Mutating a nanobody against a MaoC-like protein from Blastochloris

The target, a MaoC-like domain-containing protein, possibly just one domain of it: MTSTADSLQPSWPEAASPKPLWPHPGDRFEKTFTFSAAEISDFATRCGDTNPLHHDADYAANSRFRGLIACGPHTSAVFIALIANWFARDWEIIGQEFQVRFDQAVRVDTPVRMAWTVAEIDTNSAGTRAKLVVTGAAVDPAGRPVLTGRASVVLWAKAG

The starting nanobody: QVKLEESGGGSVQTGGSLRLTCAASGRIHSIFNMGWFRQAPGKEREFVSGIIMVVDTPGYADSVKGRFTISRDNAKNTVDLQMNSLKPEDTAIYYCAATTWLSSSDDPEFYQYWGQGTQVTVSS

Structure prediction before any mutation:
């Protein structure tokens, strides 16, 4: 029993095949995020971004967006962090490259469903690390993309 | 290296239905967008419907909304286009298309892989 929140989860019984050491192409994960006015303003402040679309509700309400929007660095950081948080459960992880498109503004208090899938995996000859390419998108409640992205990461087995 | 093969085209009368299927093979997990385009004689190839694979969310051209439904079957690696309430103006060659590029465009220039096309003919 190696899990901290044990339930008879990953092991066992049934399994027609063992759990693989590395992720597989097609593995997919997702999480929904909502960006509050306070979070949007706090993040933009930490970035030194003074654009009133991130801070001033009255100004933003009179803009074409009809409300506050999250800055691009904020939404992209949350999008990238989902990758890290997912794989860090089972592996050591470090990011290499990230590419993002900002397809539409991310509006305050609007749920955004962010998802990633493993597109490629390449293990070294020694089997001690894997390089992954993941592709992803984030969509609004109407299903329209607000972010699209591609990333590469490297995984190692956890120590201990 | 993605290969696409369409099936399901044919002839129907106005108001009829057809189901197109596109089977993908090769590096299918690298596909970012997949969808359907069509080309009527003398016209440019135009977007019909598409799906962003990772979020499994469909998109439709205005001319087909409410009549066409795109869906996918992960187990079979297929993307289907159910076409209902067909009209003569839906007559065209329908092409399955896919791209591994990071793009959400409905412009055919952003698609790398194409099927051979399947004819759909809707008679009065």
């Amino acid at each position: 029993m190696t899990s901290t929140a044990d339930s008879l989860q990953p092991s066992w019984p049934e399994a027609a095949s063992p759990k693989p050491l590395w992720p597989h192409p097609g593995d997919r994960f997702e999480k929904t995020f909502t960006f509050s006015a306070a979070e949007i303003s706090d993040f933009a402040t930490r970035c030194g971004d003074t654009n009133p679309l991130h801070h001033d509700a009255d100004y933003a309400a009179n803009s074409r967006f009809r409300g506050l929007i999250a800055c691009g660095p904020h939404t992209s950081a949350v999008f990238i962090a989902l990758i890290a948080n997912w794989f860090a459960r089972d592996w050591e992880i470090i990011g290499q490259e990230f590419q993002v498109r900002f397809d539409q503004a991310v509006r305050v208090d609007t749920p955004v469903r962010m998802a990633w899938t493993v597109a490629e995996i390449d293990t070294n000859s020694a089997g001690t690390r894997a390089k992954l390419v993941v592709t992803g998108a984030a969509v609004d409640p109407a299903g329209r993309p607000v972010l699209t992205g591609r990333a590469s990461v490297v995984l190692w087995a956890k120590a201990g | 290296q993605v290969k696409l093969e369409e099936s399901g085209g044919g002839s129907v009368q106005t108001g009829g239905s057809l189901r197109l299927t596109c089977a993908a093979s090769g590096r299918i997990h690298s596909i970012f967008n997949m969808g359907w385009f069509r080309q009527a004689p003398g016209k440019e190839r135009e977007f019909v419907s598409g799906i962003i694979m990772v979020v499994d969310t469909p998109g439709y051209a205005d001319s087909v909304k409410g009549r066409f439904t795109i869906s996918r079957d992960n187990a079979k690696n297929t993307v289907d286009l159910q076409m209902n309430s067909l009209k003569p103006e839906d007559t065209a060659i329908y092409y399955c298309a896919a791209t591994t590029w990071l793009s959400s465009s409905d412009d055919p220039e952003f698609y790398q892989y194409w099927g051979q096309g399947t004819q759909v003919t809707v008679s009065s």

Numbering runs sequentially along each chain and follows no antibody scheme. The site is mostly strand surface, where small target residues such as Ala115, Gly136, Ala137 and Gly149 lie among charged ones such as Arg28, Arg101 and Glu120. The nanobody approaches with CDR1 (Arg27, His29, Phe32), CDR2 (Ile52, Val54, Val55, Thr57) and CDR3 (Leu102, Ser104). Nothing here is measured: the structures are predictions, and each outcome is called from how the computed interface scores.

Round 1 makes Arg27→Gly/Ser104→Tyr in the starting design, and predicted affinity decreases sharply. Arg27 had formed a salt bridge with target Glu120, and Ser104 a hydrogen bond to target Asp103. Glycine cannot keep that bridge and tyrosine needs far more room than serine, but the variant has no reliable pose to show which matters more.

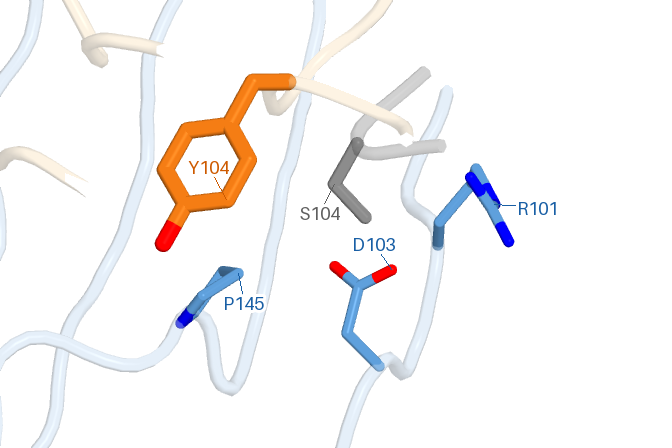
Ser104→Tyr overlaid on the earlier pose near target Arg101, Asp103 and Pro145, with the old side chain gray, the new one orange and target residues blue. Here and below, any dashes link polar atoms that lie close in one sampled model; the discussion ignores those that don't recur across predictions.

Round 2 tries Val54→Thr, which scores below the starting design. Val54 rests against target Ala115, Trp116, Thr117, Gly136 and Ala137, while its backbone hydrogen-bonds to Arg28. Threonine is nearly the same shape but trades a methyl for a hydroxyl, which is probably costly to bury here. The variant's placement is uncertain, so this is an inference from the old contacts.

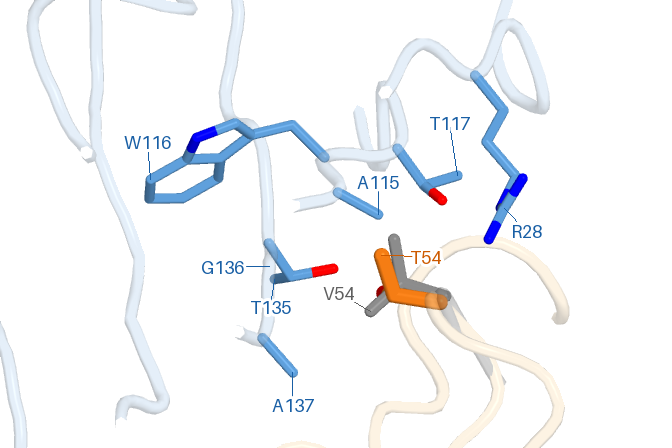
Val54→Thr beside target Ala115, Thr117, Gly136 and Ala137.

With His29→Lys/Val55→Lys in round 3, the modelled interface deteriorates badly. His29 had lain against target Pro25, Gly26 and Ala119, and Val55 against Ala137 and Val139, with a backbone hydrogen bond to Arg113. No trustworthy pose emerges. Both lysines bring charge to largely nonpolar spots, and either could be responsible.

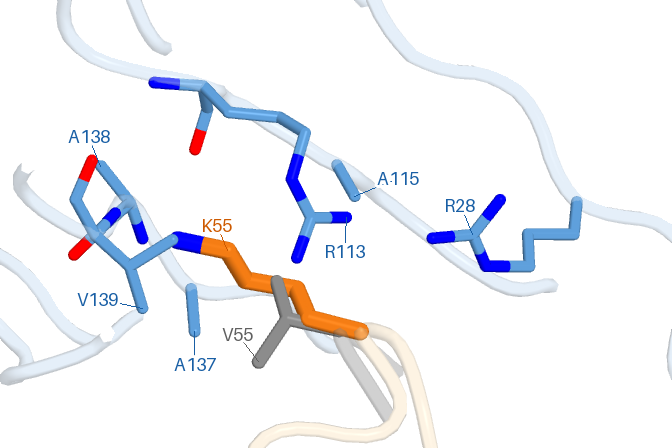
Val55→Lys superimposed on the earlier pose, near target Arg28, Arg113, Ala137 and Val139.

Round 4 is Leu102→Ile, and predicted affinity increases. Leucine touched target Gln99, Arg101 and Gly149, whereas isoleucine touches Gln99, Val100, Gly149 and Arg150. Branching closer to the backbone may suit these strands in this setting. Elsewhere, nanobody Ser30 gains a hydrogen bond to the backbone of target Ala119, and Thr57 stops packing against target Gly143. This variant becomes the current lead.

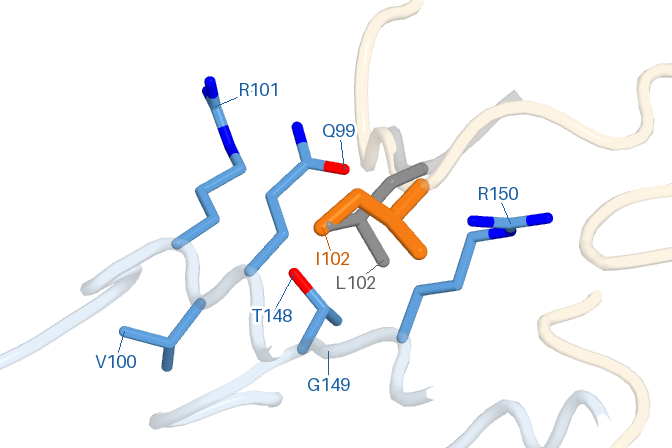
Leu102→Ile among target Gln99, Val100, Arg101, Gly149 and Arg150.

Round 5 pairs His29→Tyr/Ile102→His and is predicted to bind worse than the current lead. Tyr29 keeps the contacts with target Pro25 and Gly26. His102 gains a backbone hydrogen bond to target Thr148 but gives up Val100 and Arg150, and the bonds from nanobody Ser30 and Thr57 to the target backbone disappear. A polar ring may fit less well than an aliphatic chain at 102, though Tyr29 could share the blame.

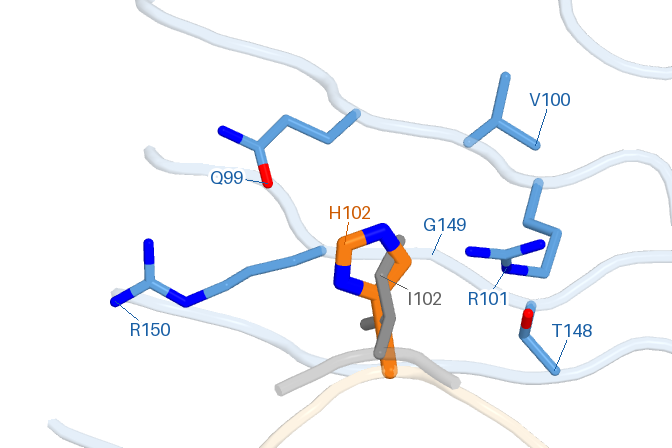
Ile102→His with target Gln99, Val100, Thr148, Gly149 and Arg150.

Arg27→Tyr/Val55→Lys, in round 6, scores far below the current lead. The variant cannot be placed with confidence. It removes the charge that paired with target Glu120 and again puts lysine where valine met target Ala137 and Val139. Both positions have now figured in two large drops, but neither has been changed alone.

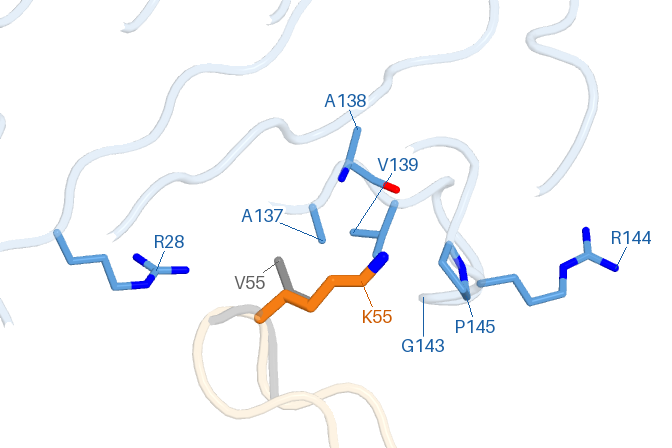
Val55→Lys mapped onto the earlier pose, near target Arg28, Ala137 and Val139.

Round 7 brings His29→Val/Thr57→Ser, which is inferior by the score. Val29 still touches target Pro25 and Gly26, and Ser57 keeps the hydrogen bond to the backbone of target Gly143. What goes missing is the bond from nanobody Ser30 to target Ala119, as in round 5. His29 may help position its neighbor, although both rounds include a second mutation.

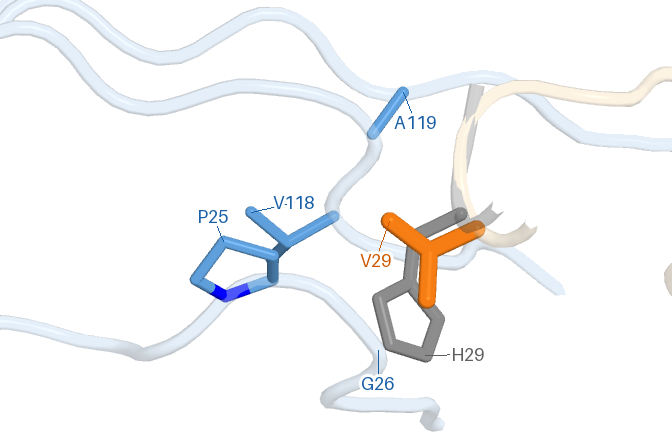
His29→Val next to target Pro25, Gly26 and Ala119.

In round 8, Ser104→Leu/Asp107→Glu, the modelled interface improves. Ser104 had offered a hydrogen bond to target Asp103, while leucine lies against Asp103, Pro145 and Thr148. Position 107 makes no lasting contact before or after. The added nonpolar packing is the likelier explanation, though it is not tested separately. Both mutations join the current lead.

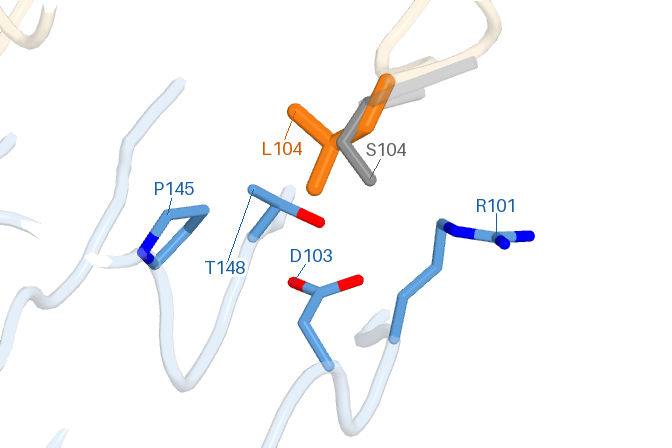
Ser104→Leu beside target Asp103, Pro145 and Thr148.

Round 9 introduces Thr57→Ala/Ser103→Ala and is predicted to bind better. Ala57 gives up the hydrogen bond to target Gly143 and only grazes it and Val139. Nanobody Ala103 meets target Arg101, where serine had no stable contact. Phe32 adds target Gly136, and Ile102 adds packing and a backbone hydrogen bond with Thr148, while Leu104 leaves target Asp103. The loops may be settling closer to the strands, with neither alanine clearly responsible. Both are carried forward.

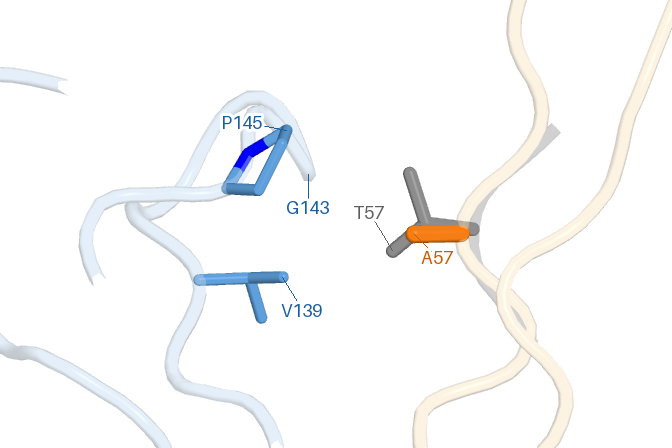
Thr57→Ala near target Val139, Gly143 and Pro145.

Round 10 combines Phe32→Tyr/Ile102→His, and predicted affinity falls steeply. Phe32 had covered target Thr135, Gly136 and Thr148, with Ile102 spanning Gln99, Arg101 and Thr148 through Arg150. Both mutations add polarity to neighboring nonpolar contacts, which is a plausible cost, but there is no dependable pose to confirm it.

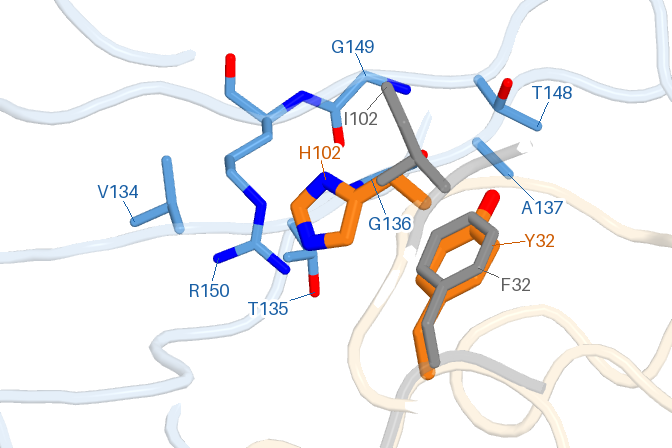
Phe32→Tyr/Ile102→His laid over the earlier pose, near target Thr135, Gly136, Thr148 and Arg150.

Ser105→Pro/Phe110→Lys, round 11, is superior by the score. Neither position held a steady contact before. Pro105 still has none, and Lys110 sits near target Arg101, a like charge that hardly explains a gain. However, Glu107 now forms a salt bridge with Arg101, and the backbone hydrogen bond of Ile102 moves from Thr148 to Arg101. Leu104 trades target Thr148 for Asp103, and Ala103 loses its contact. Proline restricts the backbone, so a reshaped CDR3 is one possible reading. The pair enters the current lead.

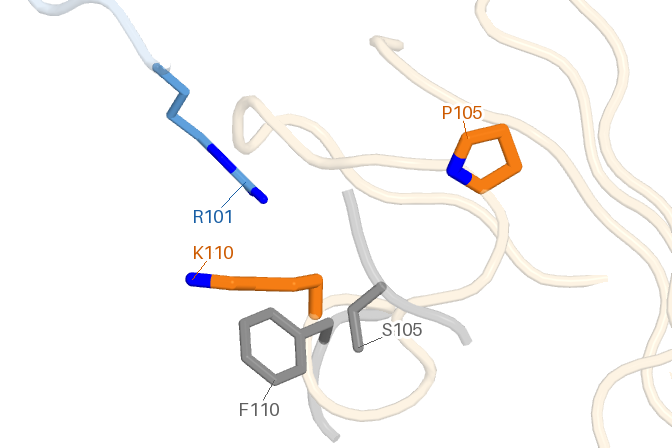
Ser105→Pro/Phe110→Lys shown with target Arg101.

Round 12 changes only Glu107→Tyr, and predicted affinity decreases. Tyrosine finds no stable partner, so the salt bridge to target Arg101 is gone, along with the backbone bond from Ile102 to that arginine. Lys110 is no longer near Arg101, yet that relief does not make up the loss. The acid appears to help hold CDR3 in place.

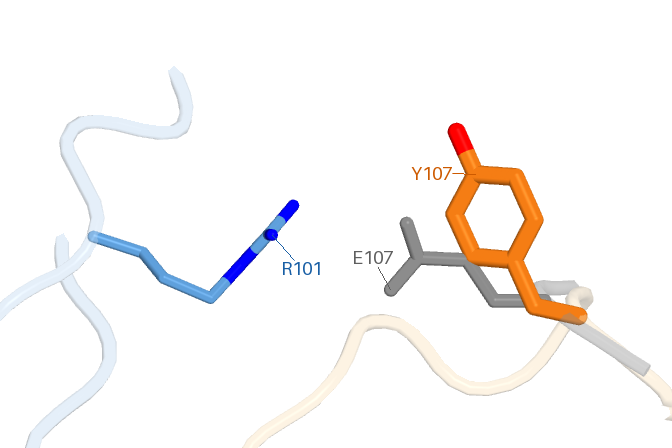
Glu107→Tyr and target Arg101.

Round 13, Phe32→Asp/Ile102→Leu, is predicted to bind much worse. Asp32 hydrogen-bonds to target Thr135 and forms a salt bridge with Arg150, and nanobody Thr100 gains a backbone bond to Arg150 too. Leu102 keeps its predecessor's contacts except Arg150. The new polar bonds look attractive, but they probably cannot repay the loss of the ring covering Thr135, Gly136 and Thr148.

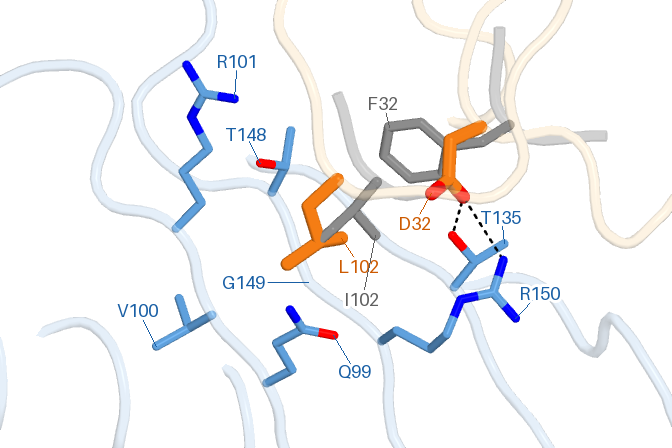
Phe32→Asp/Ile102→Leu among target Gln99, Thr135, Thr148 and Arg150.

Round 14 tests Ser30→Thr/Ile102→Leu and scores about level with the current lead, which stays in place. Thr30 touches target Glu120 instead of bonding to the backbone of Ala119. Leu102 loses Thr148 but keeps the rest, including the backbone bond to Arg101. Unless the two effects cancel, leucine is acceptable in this background, which points to Asp32 as the main problem in round 13.

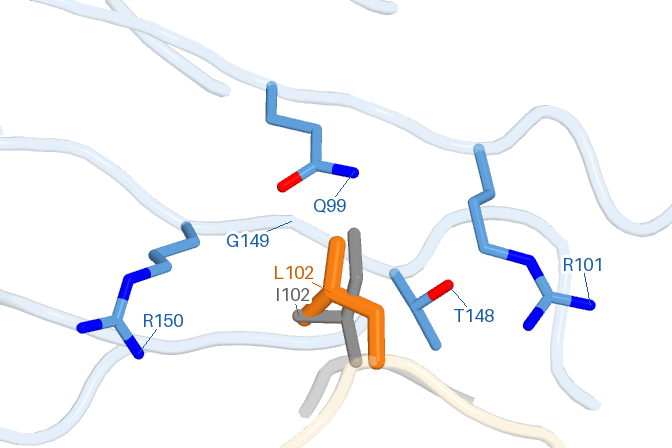
Ile102→Leu against target Gln99, Arg101, Gly149 and Arg150.

With Val54→Ala/Glu107→Arg in round 15, the modelled interface deteriorates greatly. Ala54 keeps the backbone bond to target Arg28, but of valine's broad packing only Gly136 remains. Arg107 cannot pair with target Arg101, and Ile102 loses both its bond to that residue and its contact with Thr148. Each position has already proved sensitive alone, so both probably contribute.

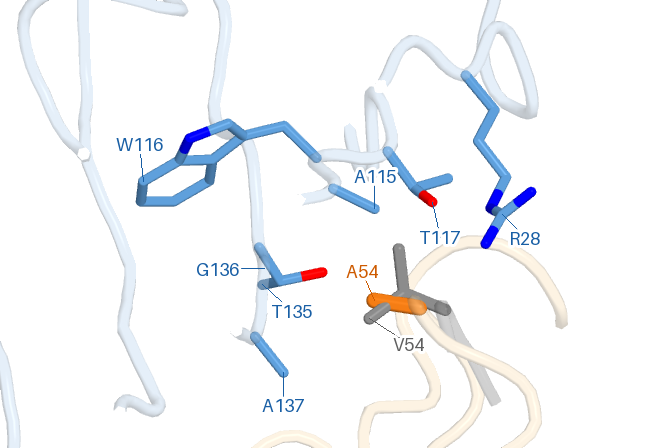
Val54→Ala near target Arg28, Ala115, Thr117, Gly136 and Ala137.

The best design overall is the one from round 11, carrying Thr57→Ala/Leu102→Ile/Ser103→Ala/Ser104→Leu/Ser105→Pro/Asp107→Glu/Phe110→Lys. It scores far above the start, and its interface is predicted with confidence.

Its sequence is: QVKLEESGGGSVQTGGSLRLTCAASGRIHSIFNMGWFRQAPGKEREFVSGIIMVVDAPGYADSVKGRFTISRDNAKNTVDLQMNSLKPEDTAIYYCAATTWIALPDEPEKYQYWGQGTQVTVSS

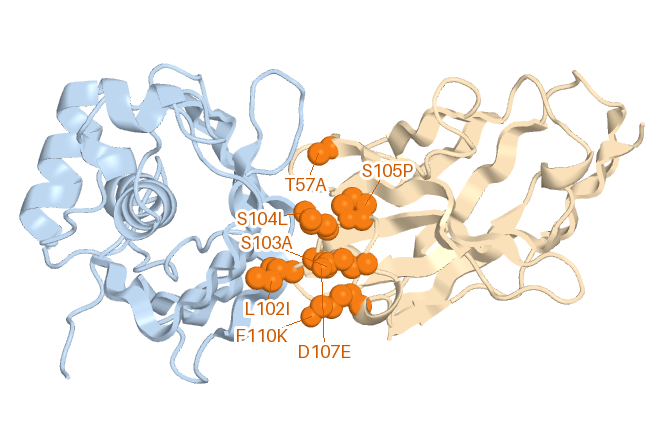
The whole final complex, with the target pale blue, the nanobody pale orange and side chains that differ from the start as orange spheres.

For this target, the predictions favor nonpolar side chains across the strands, supported by salt bridges. On the nanobody, that means valine at 54 over target Ala115 and Ala137, phenylalanine at 32 over Thr135 and Gly136, and isoleucine, or perhaps leucine, at 102 over Gln99 and Gly149. Ile52 and Leu104 add packing on target Pro145, and an acid at 107 pairs with target Arg101. Arg27 opposite target Glu120, His29 against Pro25, and Val55 against Val139 also look worth keeping, though that evidence comes only from paired mutations.

The predictions disfavor a hydroxyl at 54 and removal of the acid at 107, both tested singly. Less directly, they argue against alanine at 54, lysine at 55, histidine at 102, and tyrosine or aspartate at 32. Extra hydrogen bonds and salt bridges seem a poor trade here when they cost well-fitted nonpolar packing.